# Shaping a nanobody against a LuxR-type regulator

A phenylalanine stands out on a helical surface of the target, an aromatic ring among charged and polar neighbors. The target is a LuxR C-terminal-related transcriptional regulator from Pseudomonadota, and the binder is a nanobody. All structures and outcomes here are computed, not measured.

Target sequence: LKGRQLGADDYVTKPIDFDVLGTIIAARLAHVARTDVWVRDVQLNDREVETLTWVARGKTSVEIAQILALSKRTVDFHIDNAREKLGVSTRTEAAIKAVTGRLIDP

Starting nanobody: QVQLQESGGGLVQPGGSLRLSCAASGSISSIIGMGWYRQVPGKERELVATITSGGRTRFADSARGRFTISRGNAKNTVYLQMNNLKPEDTAVYYCWSLYYDGGDKETWGQGTQVTVSS

Folding the sequences together gives this model.
């Protein structure tokens, strides 16, 4: 059954759309259950885990840099490295894959 | 603890090529990544390309398709091959490195001038 309406009713909330992320995660979990093995071999270092956790919480690289007292370029470098290890092309995909693979716990 | 030395800049005609080199010294085993940024007077340094210790590369849109970045065998030298150069590529090019020393640290080279002009 499709036809669910999003954003029509007022539910005053932050720009982070947790329902959208939750929907993506749920669809991804149904797919990823058979690929659990390859995710198990991915090793994220502490800096990659830390930065991706904040990505999953909806923070921008500028905000993460402020939180961690790093430059934006250092934050972006860690996110890019994590994306490479996870084999994905966007930071959103990286965060989703890390959550579904239990590499981070946002 | 990591020092960077650039070379290879110079004057070149539009459409030409240059290869920049950056040699790292010091605690090179602590290097997490290296790359190139460039700066035009009055503007902030902007990304050109980076390479991770695992060899993954990233490029700014302005560089993609024209520039390549690679590492030497010992991980202490990176190269930026710049092809089909345009006047807009005129800038000081800085080597950049991220390394670990009790935390994430950045270091920069002294810069090398690239001038693309007739």

Numbering runs sequentially along each chain, without an antibody scheme. The phenylalanine is the target's F77. Each step makes one nanobody mutation in the best design so far and is judged against that design.

## Step 1: Y100->N

Y100, in CDR3, makes no lasting contact with the target. The Y100->N variant's predicted grip is tighter than before, and the mutation is kept. The asparagine makes no lasting contact either, so the contacts leave this gain unexplained.

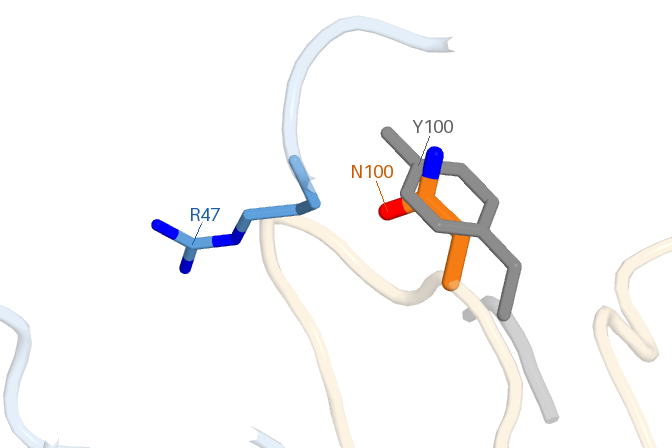
Y100->N near the target's R47, with the old side chain in gray, the new one in orange and the target in blue. The close-ups each come from a single predicted structure, whose polar contacts are dashed; the text goes by what most predictions agree on, which may be fewer bonds.

## Step 2: R58->N

R58, in CDR2, lies against the target's D80 and E84, forming a salt bridge with D80 but sitting near the positive R83. The predicted consequence of R58->N for complex formation is a gain, and it carries forward.

N58 still rests on the target's D80 and hydrogen-bonds to both D80 and R83. A neutral amide can donate and accept hydrogen bonds, which probably suits this mixed-charge patch better than an arginine that attracts one neighbor and repels the other.

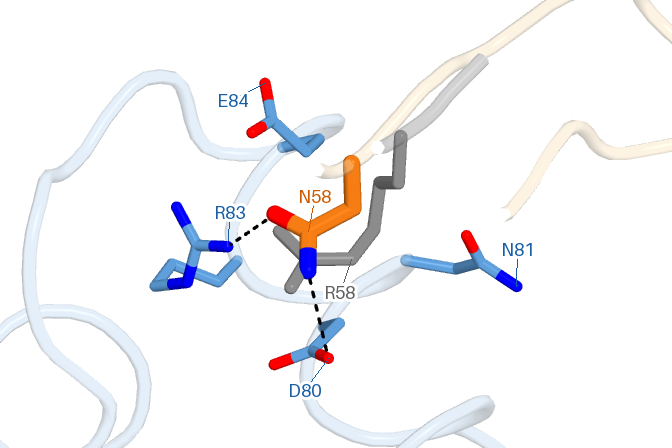
R58->N with the target's D80, N81, R83 and E84.

## Step 3: R56->K

R56, in CDR2, rests against the target's E84 and K85. With R56->K applied, predicted binding is reduced, so arginine stays. Lysine preserves the charge but finds no consistent contact, perhaps because its slim, flexible end settles less readily on this surface.

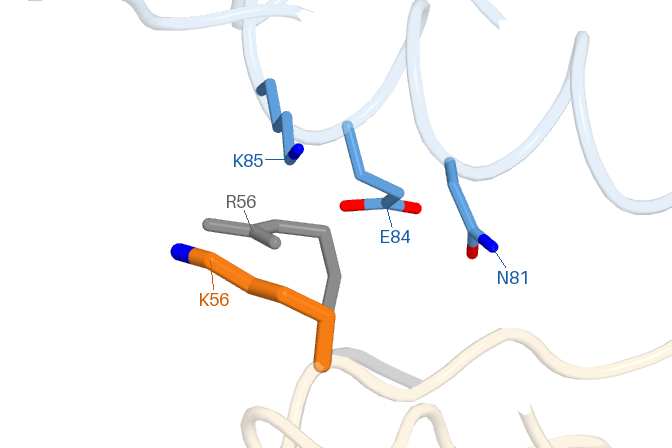
R56->K with the target's N81, E84 and K85.

## Step 4: E106->Q

E106, in CDR3, hydrogen-bonds to the target's S71 and lies against R73, forming a salt bridge with it. The E106->Q complex is predicted to be far weaker than that of the best design so far, and the mutation is dropped.

No reliable pose emerges. Glutamine has nearly the shape of glutamate without its charge, which suggests that the ionic pairing is what matters.

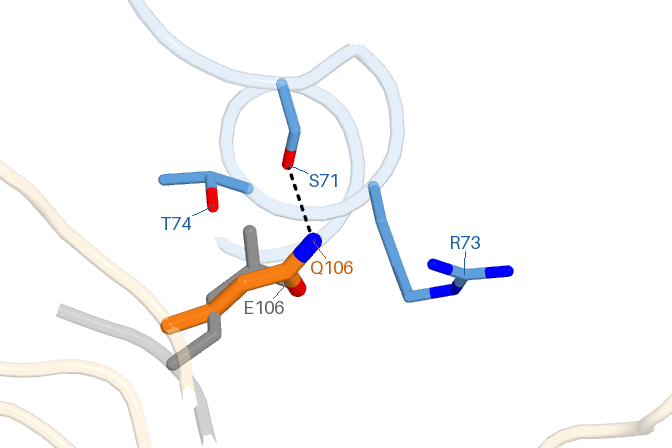
E106->Q with the target's S71, R73 and T74.

## Step 5: D104->R

D104, in CDR3, touches the target's R47, L70 and T74, with a salt bridge to R47 and a hydrogen bond to H78. The D104->R variant's computed grip is far looser, and it is discarded.

Its placement on the target is uncertain. A long, positive side chain would presumably repel the arginine that aspartate attracts.

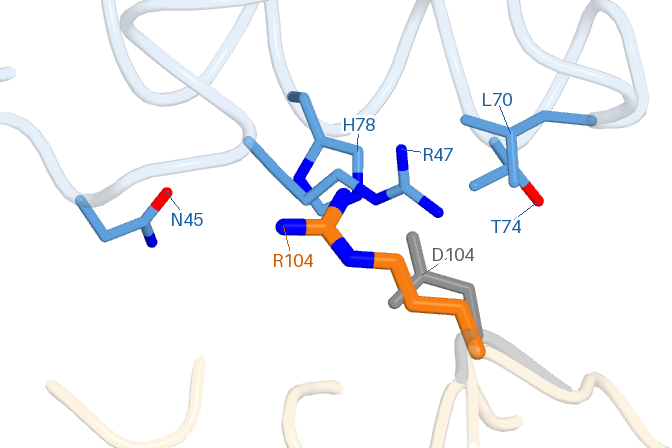
D104->R laid onto the earlier design's pose, with the target's N45, R47, L70, T74 and H78.

## Step 6: L98->A

L98, in CDR3, sits against the target's T74 and F77. For complex formation, L98->A is a predicted loss, so leucine remains.

Alanine only grazes the target's T74. The nanobody's D104 also loses T74 and its hydrogen bond to H78, while E106 shifts its packing from the target's R73 to S71. Leucine's nonpolar bulk seems to fill a space and steady its neighbors.

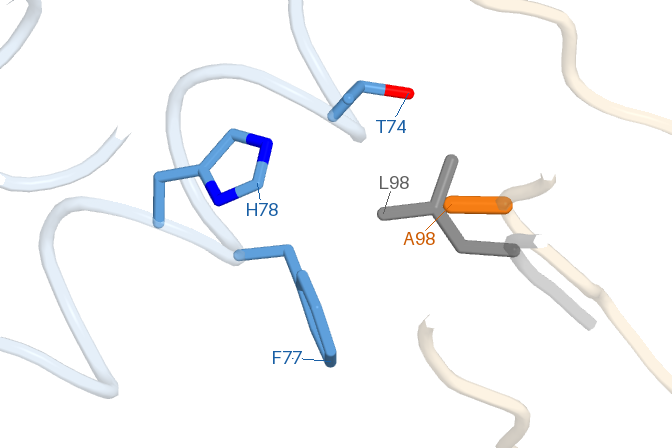
L98->A with the target's T74, F77 and H78.

## Step 7: L98->W

Here the leucine against the target's T74 and F77 becomes a large aromatic residue. With L98->W applied, binding is expected to fall sharply, and the mutation is set aside. The variant cannot be placed with confidence; tryptophan is probably too big for the space.

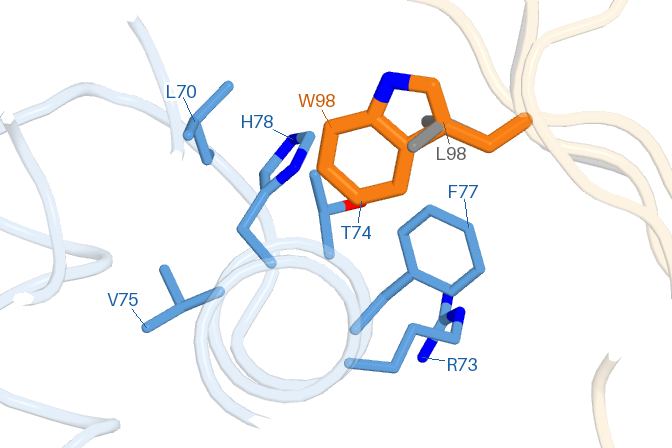
L98->W laid onto the earlier design's pose, with target residues including R73, T74, F77 and H78.

## Step 8: L98->N

Asparagine offers a polar side chain of similar size to the leucine touching the target's T74 and F77. The L98->N variant is predicted to bind far less tightly than the best design so far, and is not kept.

N98 reaches the target's F77 but loses T74, and the nanobody's E106 no longer packs against the target's R73. Since even alanine costs less, burying a polar group here is the likely problem.

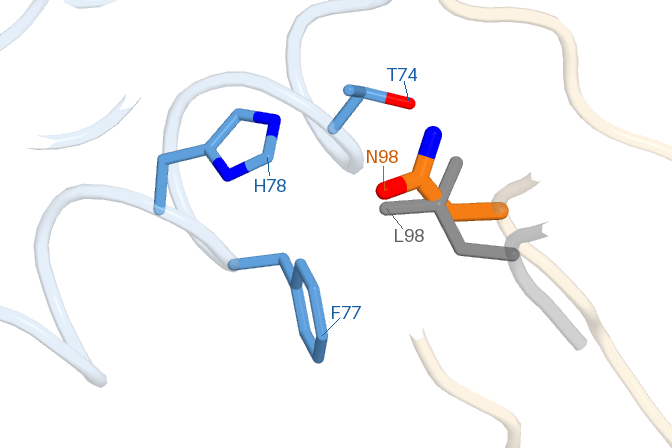
L98->N with the target's T74, F77 and H78.

## Step 9: T57->P

T57, in CDR2, only brushes the target's E84. The T57->P variant's predicted grip is about the same as before, and threonine is retained.

Proline brushes the same residue, and the nanobody's T52 gains contact with the target's N81 to no evident benefit. Position 57 appears to contribute little directly.

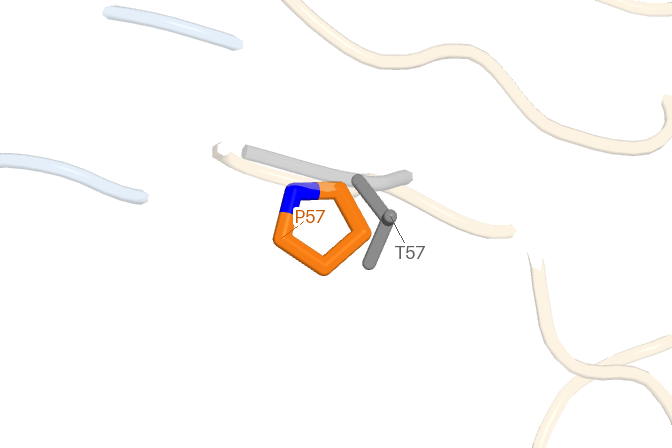
T57->P, with no target residue close enough to be drawn.

## Step 10: D104->G

This mutation removes the side chain that engages the target's R47, L70, T74 and H78. The computed consequence of D104->G is a large loss, so aspartate stays.

Glycine makes only a glancing contact with the target's L70. It brings no repelling charge, so the missing interactions, perhaps with added loop flexibility, likely explain the drop.

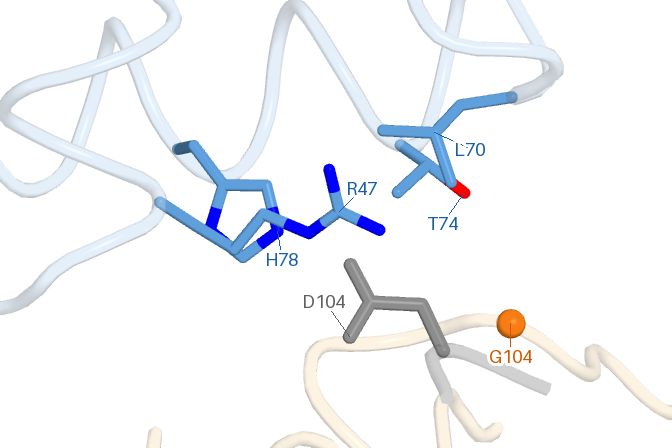
D104->G with the target's R47, L70, T74 and H78.

## Step 11: D104->N

Asparagine is the neutral counterpart of the aspartate that pairs with the target's R47 and hydrogen-bonds to H78. With D104->N applied, predicted binding is greatly reduced, and the mutation is dropped.

N104 keeps the target's T74 and the hydrogen bond to H78, but loses R47 and L70. Shape and hydrogen bonding are apparently insufficient without the negative charge.

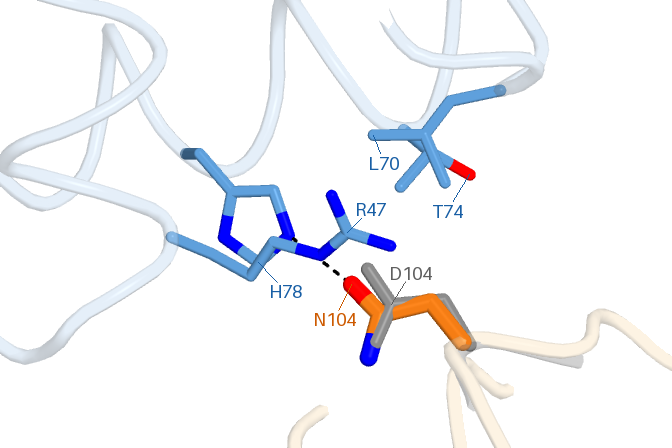
D104->N with the target's R47, L70, T74 and H78.

## Step 12: R56->T

The arginine lying against the target's E84 and K85 gives way to a short, neutral residue. The R56->T variant is predicted to bind more tightly than the best design so far, and takes its place.

T56 nestles against the target's N81 and E84, and the nanobody's T52 also reaches N81. Framework residue R64 gains a salt bridge with the target's E84, though it comes near the positive R83. The nanobody's E106 loses packing against the target's R73 but keeps their salt bridge. A compact side chain may let CDR2 settle closer.

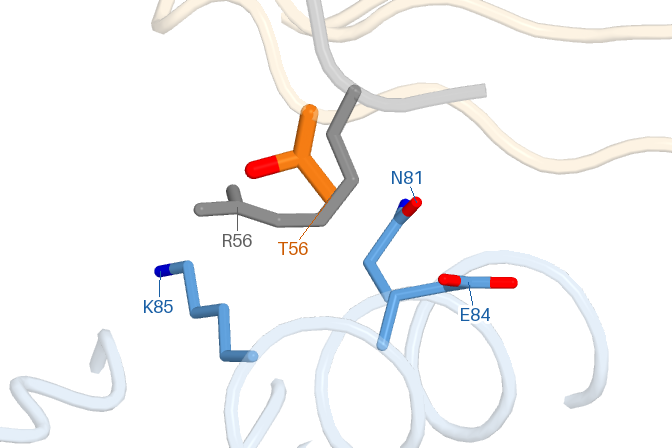
R56->T with the target's N81, E84 and K85.

## Step 13: T56->E

T56 now contacts the target's N81 and E84. The T56->E variant's modelled grip is looser, so threonine stays.

Glutamate touches the target's K85 instead, and the nanobody's R64 loses both its salt bridge with E84 and its proximity to R83. Repulsion from the target's E84 may contribute, but arginine and lysine also trail threonine, suggesting that long side chains of either charge fit less well.

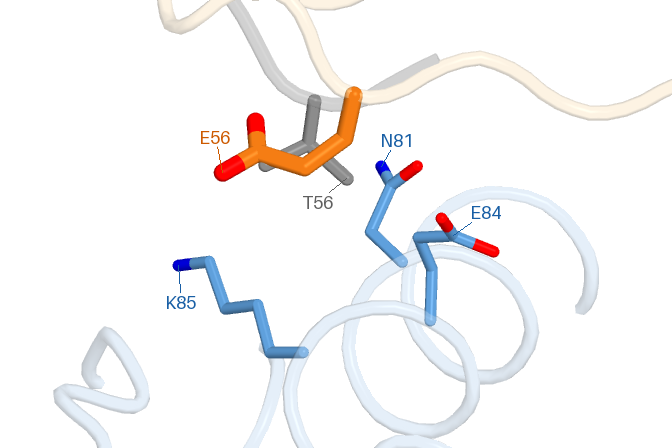
T56->E with the target's N81, E84 and K85.

## Step 14: W96->Q

W96, in CDR3, lies against the target's R73 and F77. For complex formation, W96->Q is a large predicted loss, and it is not carried forward.

No dependable pose is found. Tryptophan's broad ring can meet both an aromatic ring and an arginine, a role that flexible, polar glutamine probably cannot fill.

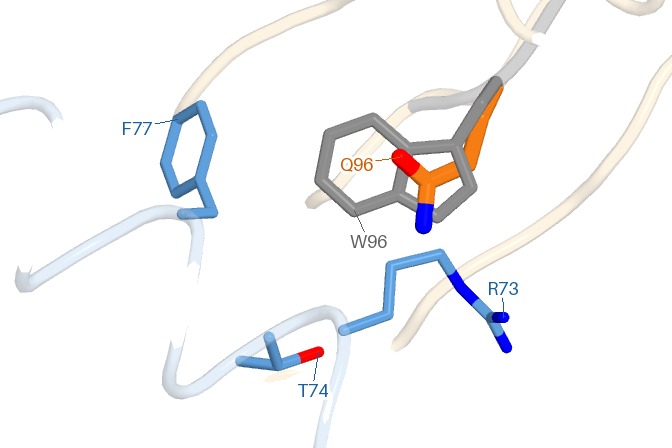
W96->Q laid onto the earlier design's pose, with the target's R73, T74 and F77.

## Step 15: D104->W

A bulky ring replaces the aspartate among the target's R47, L70, T74 and H78. With D104->W applied, binding is expected to be much reduced, and the variant is discarded.

Its pose is unresolved. Crowding may play a part, but every substitution tried here shares the loss of negative charge.

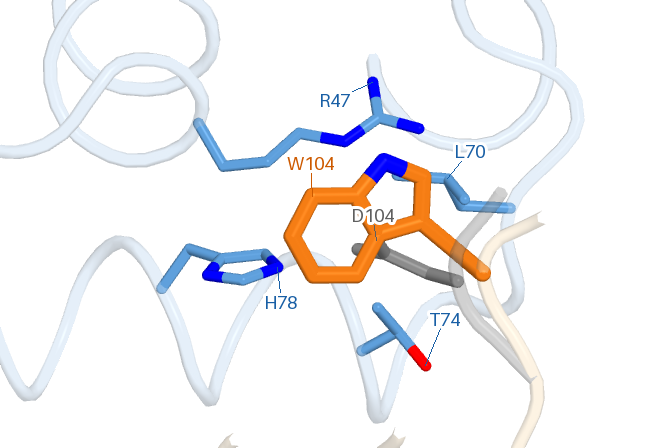
D104->W laid onto the earlier design's pose, with the target's R47, L70, T74 and H78.

## Step 16: E106->K

E106 holds a hydrogen bond to the target's S71 and a salt bridge with R73. The E106->K complex is predicted to be far weaker than that of the best design so far, so glutamate remains.

The variant has no trustworthy pose. Lysine would put positive charge beside the target's R73, and together with the glutamine result this points to a need for an acid.

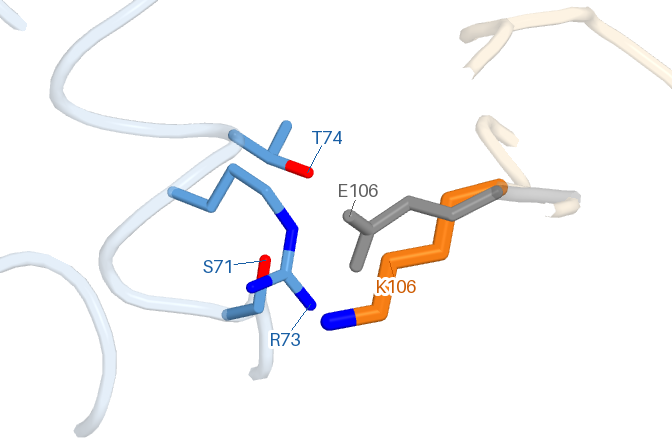
E106->K laid onto the earlier design's pose, with the target's S71, R73 and T74.

## Step 17: L98->S

The leucine against the target's T74 and F77 becomes small and polar. The L98->S variant's predicted grip is far looser, and it is dropped.

The nanobody adopts a different pose, with S98 hydrogen-bonding to the backbone of the target's A69. Serine probably supplies neither the bulk nor the nonpolar surface that supports the earlier arrangement.

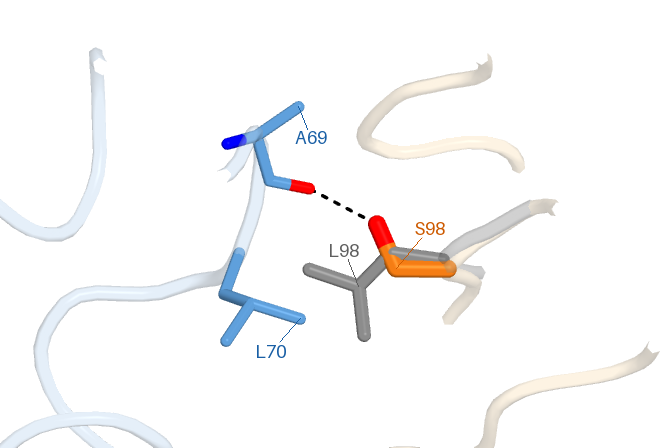
L98->S with the old binder laid onto the new pose, near the target's A69 and L70.

## What this target wants from a binder

The best design overall comes from step 12 and carries R56->T, R58->N and Y100->N. Its interface is confidently modelled, and its predicted binding is far better than that of the starting nanobody.

Final nanobody: QVQLQESGGGLVQPGGSLRLSCAASGSISSIIGMGWYRQVPGKERELVATITSGGTTNFADSARGRFTISRGNAKNTVYLQMNNLKPEDTAVYYCWSLYNDGGDKETWGQGTQVTVSS

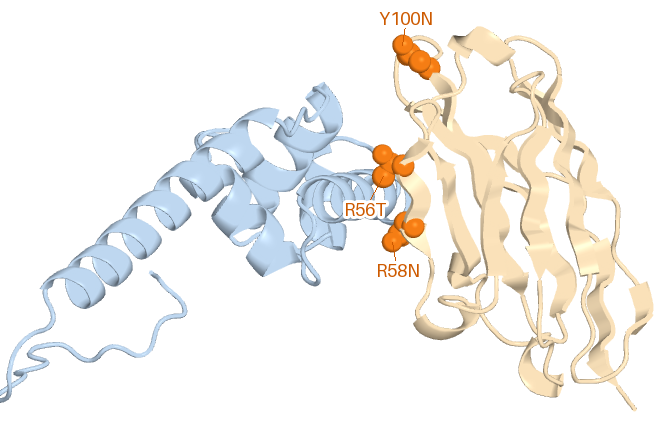
The final complex, with the target in pale blue, the binder in pale orange and the side chains that differ from the start as orange spheres.

The predictions favor a nonpolar center flanked by acids in CDR3. The nanobody's W96 and L98 cover the target's F77, with a broad aromatic ring at 96 and a medium-sized nonpolar side chain at 98. Its D104 and E106 pair with the target's R47 and R73, respectively. The nanobody's I32, T50 and T52 also touch the target's F77, and Y37 and W108 touch R73, but their importance is untested.

Facing the target's mixed charges at D80, R83, E84 and K85, the predictions favor short, neutral, polar residues in CDR2: threonine at 56 and asparagine at 58. They also prefer asparagine to tyrosine at 100, for unclear reasons. They weigh against neutralizing or reversing either CDR3 acid, replacing the ring at 96 with glutamine, making 98 smaller, much larger or polar, and placing a long charged side chain at 56.